# Fifty Shades of a Side Chain: Minibinder Substitutions at an Aldolase-Family Surface

The target was a bacterial class II aldolase/adducin N-terminal domain-containing protein.

Target sequence: MLMEKERRLLVEYGQKLITSGLTRGTGGNLSIFSREEKLMAITPTGMDYFKTKLEDIVVMNLKGKIVDGNRMPSSEYEMHKIFYENREDINAIIHAHTVYATTLACLNWDLPPVHYLVALAGHNVRCAKYATYGTKELAENALDAMKDRRAVILANHGLLAGANDLLNAFNIAEEIEYCSEIYCRVKSIGDPVILQKEEMDLMVEKFKTYGQKREN

Starting minibinder sequence: LTRLERLRLELARLDRAHERAIVRDEAKRDRAAGRGGLSDAERRAQQAFYRDYYERRVAIRRQLREAAQ

Backbone model:
Amino acid sequence: MLMEKERRLLVEYGQKLITSGLTRGTGGNLSIFSREEKLMAITPTGMDYFKTKLEDIVVMNLKGKIVDGNRMPSSEYEMHKIFYENREDINAIIHAHTVYATTLACLNWDLPPVHYLVALAGHNVRCAKYATYGTKELAENALDAMKDRRAVILANHGLLAGANDLLNAFNIAEEIEYCSEIYCRVKSIGDPVILQKEEMDLMVEKFKTYGQKREN
Amino acid sequence: LTRLERLRLELARLDRAHERAIVRDEAKRDRAAGRGGLSDAERRAQQAFYRDYYERRVAIRRQLREAAQ
Repeated sequence: MLMEKERRLLVEYGQKLITSGLTRGTGGNLSIFSREEKLMAITPTGMDYFKTKLEDIVVMNLKGKIVDGNRMPSSEYEMHKIFYENREDINAIIHAHTVYATTLACLNWDLPPVHYLVALAGHNVRCAKYATYGTKELAENALDAMKDRRAVILANHGLLAGANDLLNAFNIAEEIEYCSEIYCRVKSIGDPVILQKEEMDLMVEKFKTYGQKREN
Repeated sequence: LTRLERLRLELARLDRAHERAIVRDEAKRDRAAGRGGLSDAERRAQQAFYRDYYERRVAIRRQLREAAQ
């Protein structure tokens, strides 16, 4: 089975989107890219994550051709593909309509460094310009706003996170949603104290070596 | 020819055949547009061809890595 290991991870992490509370229903989509084979594995459109099996994961090439799988891919596959075409540091993407990042999205707000955990994505998280879901324009807006970042808020839509692997992309999505919640709550109470550029420079470097190294 | 050289030649031949198939299939898609696009049978045949290409490519590339170790 082409990309079998990647398909297993996508099935697992699709279910984790629901159990972690990042999404509800069939919203969101996840993908993993094999840079060696130039193939993307992506979740199917409109399927229950707990009913998605390995054969339901869609394998596509960078020309948009379905190579393997018995389902239609996510309608948002262009938004994933554009990152794999333009960002060598991104090999996995998670997109979800998380409550608090989507709250910021509906305000068309960036997420400032209100918390040091924002540094997992960079100095801030920008809000990309609105475009209709499933369009190349949305993909282009997301790519532009995510420059030098690992996450982006999509105006009136949701959150996208990318990283070198799916585990790291998921962690970024979780922590940026957490930071988005904090920002919303702080804005409801008072004026947030924003970390300065120098502290965020330091924190970005610290996160390059943070945590336990995972074996294989 | 060495084993490594034969594998590289086989991969190059496979990749060229794939490039020709892409061009052919783009032309088929363009012609099919006037009749509402490719049939289900045509889509499945293209998918089976590209799946076979990638499966063969993965196998050859694995053998190349093994030969380099």

Every structure and every change in binding described here was predicted, not measured.

## 1. Val58 to Asn

The sequence containing Val58 to Asn was predicted to bind the target more loosely. Val58, on the binder's second helix, had rested against target Glu37. The mutant could not be placed reliably, so its contacts were unknown, but a polar amide may fit this spot less well than a compact nonpolar group. The starting design remained the parent sequence.

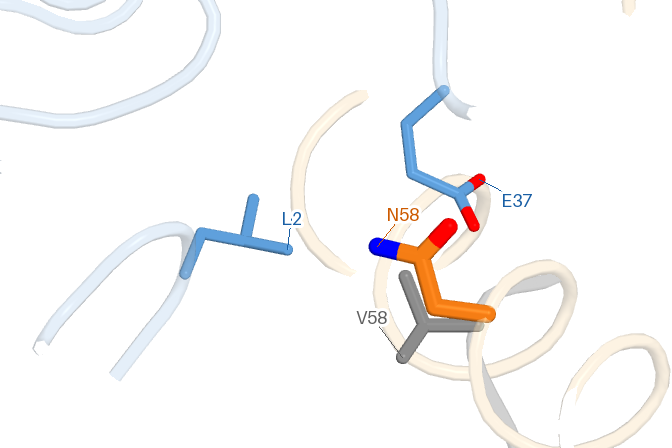
Binder Val58 to Asn, overlaid on the parent's pose near target Leu2 and Glu37, with the old side chain gray, the new one orange and target residues blue. Each close-up shows one of several predicted models, with close polar atoms joined by dashes; the text goes by what most predictions agree on, which may be fewer bonds.

## 2. Ile22 to Glu

Our calculations indicated that Ile22 to Glu strongly favored complex formation. On the binder's first helix, isoleucine had only grazed target Lys63, whereas glutamate formed a salt bridge with it. Giving that lysine an oppositely charged partner probably explained the gain. This mutant became the parent sequence.

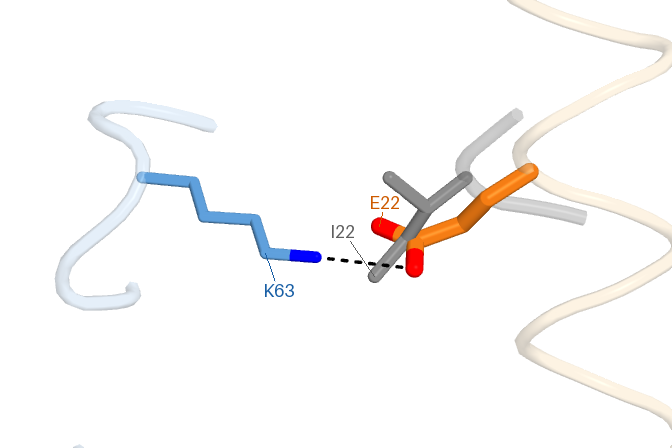
Binder Ile22 to Glu beside target Lys63.

## 3. Glu26 to Tyr and Phe49 to Trp

Here's what Glu26 to Tyr and Phe49 to Trp did to this binder: they lowered its predicted affinity. Neither position, on the first and second helix respectively, touched the target consistently before or after. However, binder Tyr50 lost its packing against target Val67. The larger rings may have disturbed it indirectly, though neither could be blamed individually. Both were dropped.

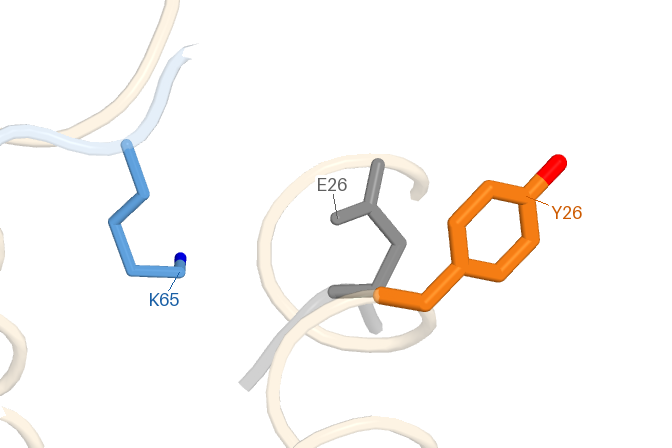
Binder Glu26 to Tyr near target Lys65.

## 4. Tyr54 to Met

Swapping Tyr54 to Met left a much weaker binder in the model. From the second helix, tyrosine had lain against target Leu2, Leu39, Asn61 and Val67 and hydrogen-bonded to that asparagine. No dependable binding arrangement emerged for methionine. A slim, flexible chain probably could not replace a broad ring on this largely hydrophobic patch, and tyrosine stayed.

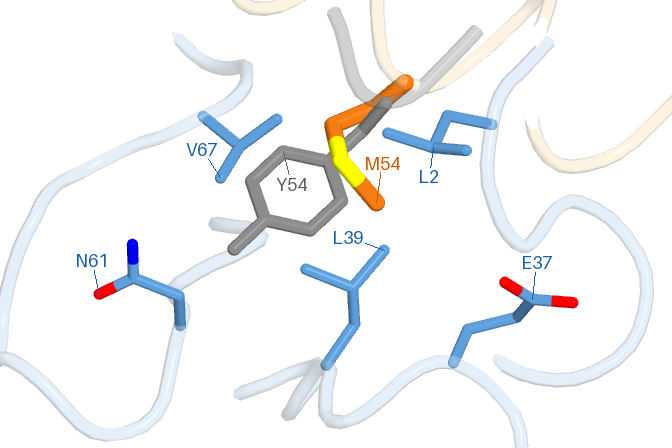
Binder Tyr54 to Met among target Leu2, Glu37, Leu39, Asn61 and Val67.

## 5. Arg57 to Lys

With Arg57 to Lys, the binder was predicted to hold the target far less firmly. This second-helix arginine had formed a salt bridge with target Glu37, which lysine hardly reached. Binder Arg61 also lost its salt bridge to target Glu36, instead hydrogen-bonding to that residue's backbone and leaning on target Glu37.

Positive charge alone was apparently insufficient, perhaps because arginine reaches farther and presents a wider hydrogen-bonding group. The parent sequence was retained.

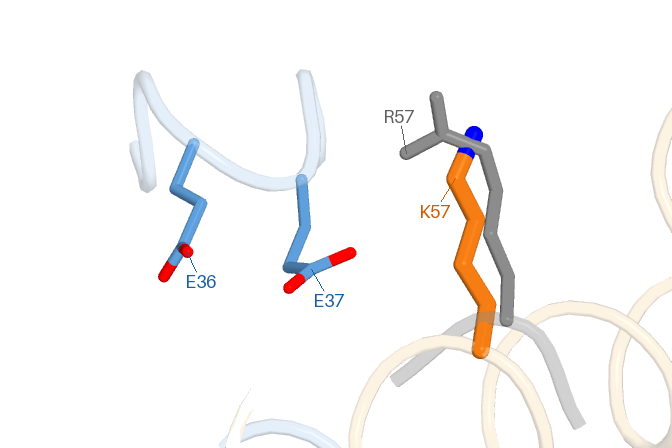
Binder Arg57 to Lys with target Glu36 and Glu37.

## 6. Ala48 to Arg

The sequence containing Ala48 to Arg bound with about the same computed tightness. Neither side chain at this second-helix position made lasting contact with the target, so the added charge presumably had no partner there. The substitution was not kept.

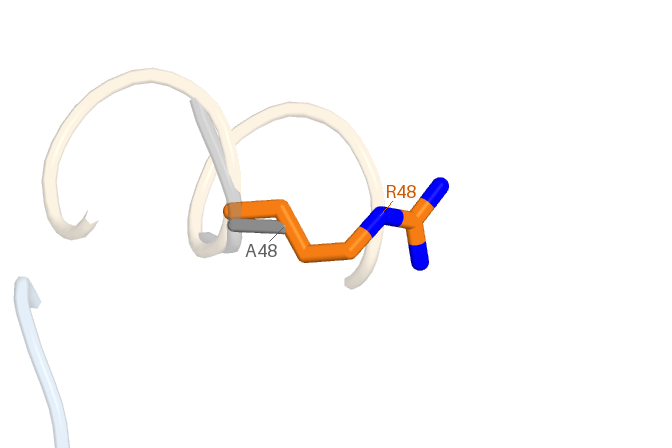
Binder Ala48 to Arg, with no target residue close enough to draw.

## 7. Val58 to Asn alongside Glu22

Our calculations indicated that Val58 to Asn, now in the parent sequence carrying Glu22, strongly disfavored complex formation. Asparagine kept valine's packing against target Glu37 and added a hydrogen bond to it. Binder Arg57 gained packing against the same glutamate and a hydrogen bond to its backbone, while binder Glu26 formed a salt bridge with target Lys65.

These added contacts did not explain the loss. Possibly, stripping water from the amide cost more than its hydrogen bond returned. Valine stayed.

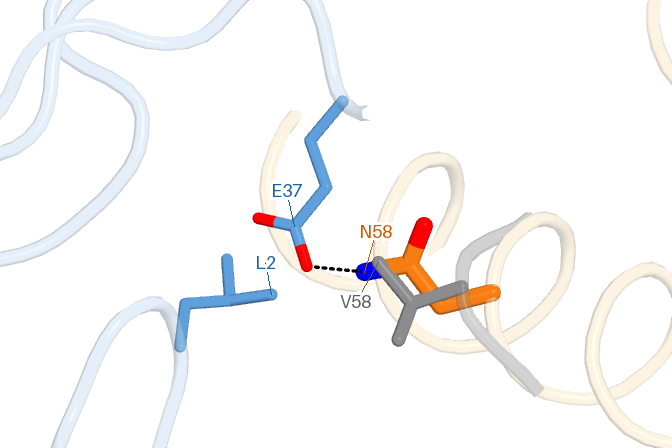
Binder Val58 to Asn with target Leu2 and Glu37.

## 8. Ala12 to Asp

Here's what Ala12 to Asp did: it left predicted affinity essentially unchanged. This first-helix position engaged the target with neither alanine nor aspartate, which probably explained its tolerance. The parent sequence stayed as it was.

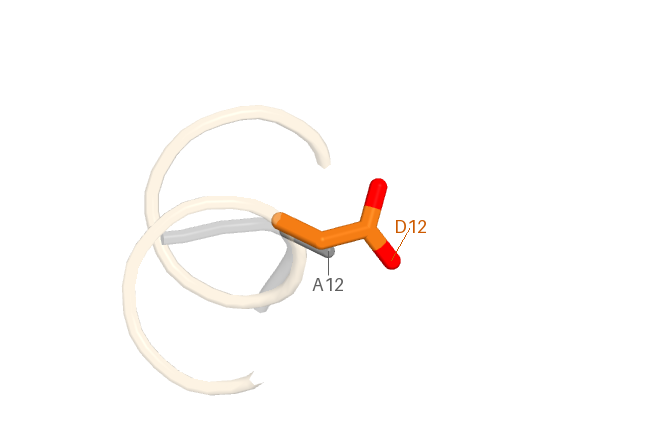
Binder Ala12 to Asp, with no target residue within drawing range.

## 9. Arg29 to Glu

Swapping Arg29 to Glu produced a stronger predicted binder. On the first helix, arginine had placed a positive charge close to target Lys65. Glutamate formed a salt bridge with that lysine, plausibly turning repulsion into attraction. Nearby, target Lys63 gained packing from binder Glu22 and a salt bridge from binder Glu26. This mutant became the parent sequence.

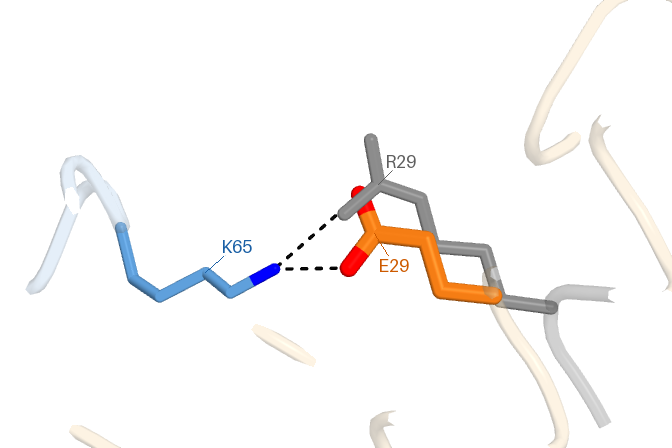
Binder Arg29 to Glu beside target Lys65.

## 10. Gln47 to Val

With Gln47 to Val, the modelled binder held the target less firmly. The second-helix glutamine had lain along target Ile66, Val67 and Asp68 and hydrogen-bonded to the backbone of target Gly69. Valine, shorter and lacking a polar tip, retained only the Ile66 contact.

Binder Arg51 gained a backbone-to-backbone hydrogen bond with target Val67, but binder Glu26 lost its salt bridge to target Lys63. In this sequence the losses seemed to outweigh the gain, and the mutant was set aside.

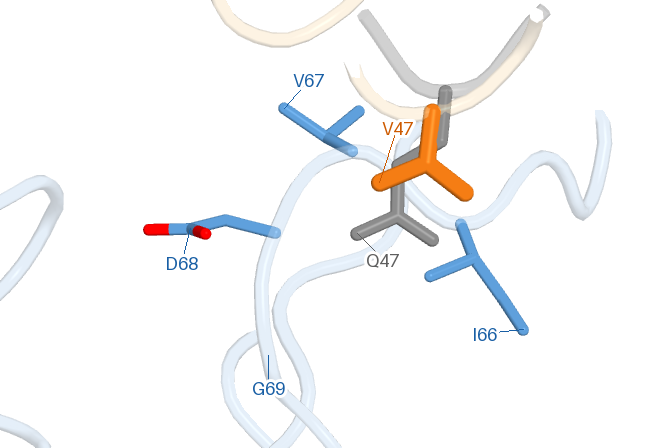
Binder Gln47 to Val with target Ile66, Val67, Asp68 and Gly69.

## 11. Arg51 to Val and Tyr54 to Phe

The sequence containing Arg51 to Val and Tyr54 to Phe, both on the second helix, was predicted to bind more loosely. Arginine had packed against target Val67 and Asp68, forming a salt bridge with the latter; valine touched target Leu2 and Asp68 without pairing the charge. Phenylalanine preserved tyrosine's hydrophobic contacts but traded target Asn61 for Glu37.

Elsewhere, binder Glu22, Gln47 and Tyr50 lost some packing, while binder Gln46 and Arg57 gained hydrogen bonds. The missing salt bridge, the missing hydroxyl or both could have been responsible. Neither substitution was kept.

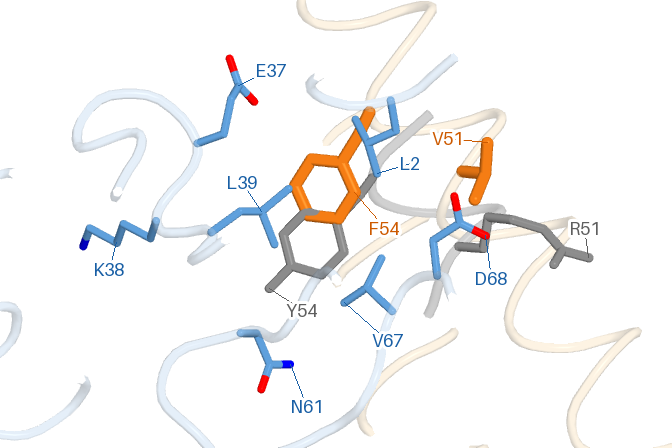
Binder Arg51 to Val and Tyr54 to Phe among target residues including Leu2, Leu39, Asn61, Val67 and Asp68.

## 12. Glu55 to Ala and Arg61 to Glu

Our calculations indicated that Glu55 to Ala with Arg61 to Glu heavily disfavored complex formation. On the binder's second helix, Glu55 had rested on target Leu2, and Arg61 had formed salt bridges with target Glu36 and Glu37. The mutant's position on the target was uncertain. Repulsion between glutamates was a plausible cause, but could not be separated from the shortening at position 55. Both substitutions were discarded.

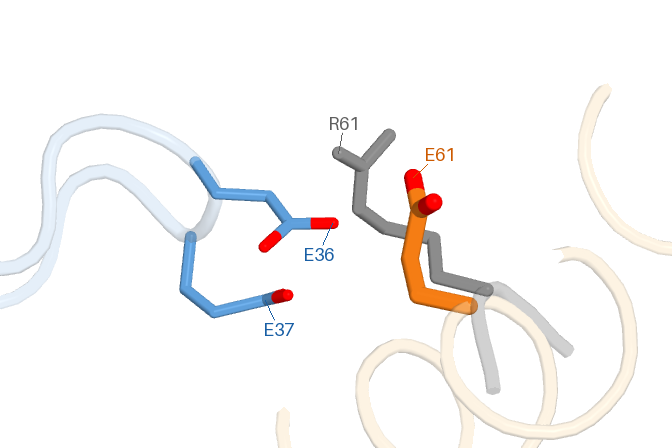
Binder Arg61 to Glu with target Glu36 and Glu37.

## 13. Arg43 to Gln

Arg43 to Gln kept this binder's computed affinity about the same. Neither residue at this second-helix site had a persistent target contact, suggesting that the charge contributed little. The parent sequence kept its arginine.

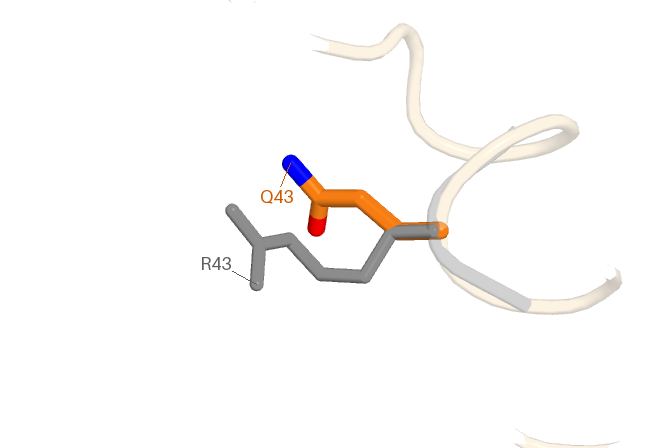
Binder Arg43 to Gln, with no target residue near enough to show.

## 14. Asp25 to Val and Gln47 to Val

Swapping Asp25 to Val and Gln47 to Val together left a stronger binder in the predictions. Position 25, on the first helix, had no stable target contact either way. Binder Val47 packed against target Ile66 and Asp68, giving up glutamine's contacts with target Val67 and Gly69. Binder Arg51 again gained its backbone hydrogen bond to target Val67. Binder Glu22 lost its packing against target Lys63, but this time binder Glu26 kept its salt bridge there.

Because Gln47 to Val alone had hurt the same parent sequence, the difference pointed to Asp25 to Val, at least in this pairing. Its effect was presumably indirect, perhaps easing charge crowding among the first helix's acidic residues. Both substitutions entered the parent sequence.

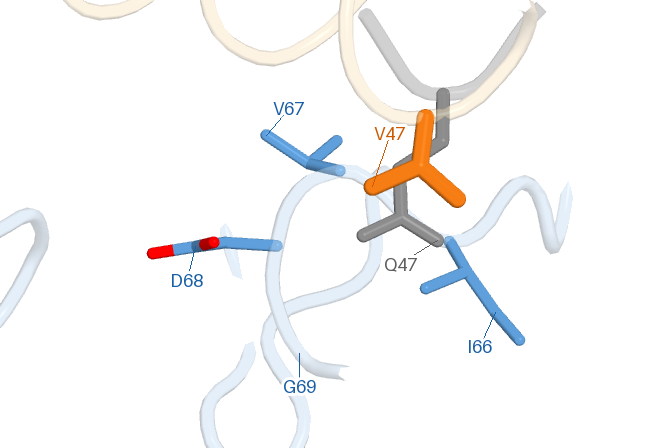
Binder Gln47 to Val beside target Ile66, Val67, Asp68 and Gly69.

## 15. Glu29 to His and Tyr50 to Val

With Glu29 to His and Tyr50 to Val, the binder was expected to hold the target far less firmly. On the first helix, the usually neutral histidine merely brushed target Lys65, where glutamate had made a salt bridge. On the second, tyrosine had covered target Lys65 and Val67, but valine reached only the latter.

The salt bridge from binder Glu26 to target Lys63 also disappeared, as did the backbone bond from binder Arg51 to target Val67. Both substitutions withdrew contact from the same lysine, so either may have contributed. Neither was kept.

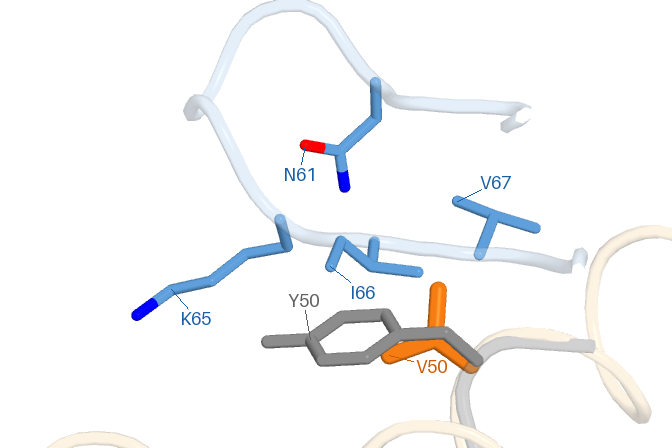
Binder Tyr50 to Val with target Asn61, Lys65, Ile66 and Val67.

## What this target wants from a binder

The best design was mutant 14, carrying Ile22 to Glu, Asp25 to Val, Arg29 to Glu and Gln47 to Val. Its predicted binding was far better than that of the start.

Final sequence: LTRLERLRLELARLDRAHERAEVRVEAKEDRAAGRGGLSDAERRAQVAFYRDYYERRVAIRRQLREAAQ

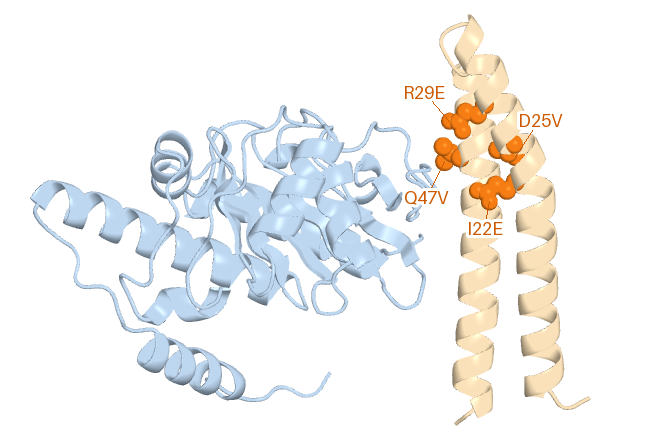
The whole final complex, with the target pale blue, the binder pale orange and side chains that differ from the start as orange spheres.

The predictions favored complementary charges around an aromatic center. On the binder's first helix, that meant glutamates at 22 and 26 for target Lys63, and at 29 for target Lys65. On the second, it meant arginines at 57, 61 and 65 facing target Glu36 and Glu37, and at 51 facing target Asp68.

For packing, they favored binder Tyr54 over target Leu2, Leu39, Asn61 and Val67, binder Tyr50 against target Lys65 and Val67, and a compact nonpolar valine at binder position 58. Binder Glu55 also rested on target Leu2. Valine at binder position 47 was favored only together with valine at 25.

The predictions argued against a positive charge at binder position 29, methionine at 54, lysine at 57 and asparagine at 58. Paired substitutions also cautioned, less directly, against shrinking binder Tyr50 or Arg51, reversing the charge at 61, or enlarging 26 and 49. Changes away from the interface at 12, 43 and 48 offered no predicted benefit.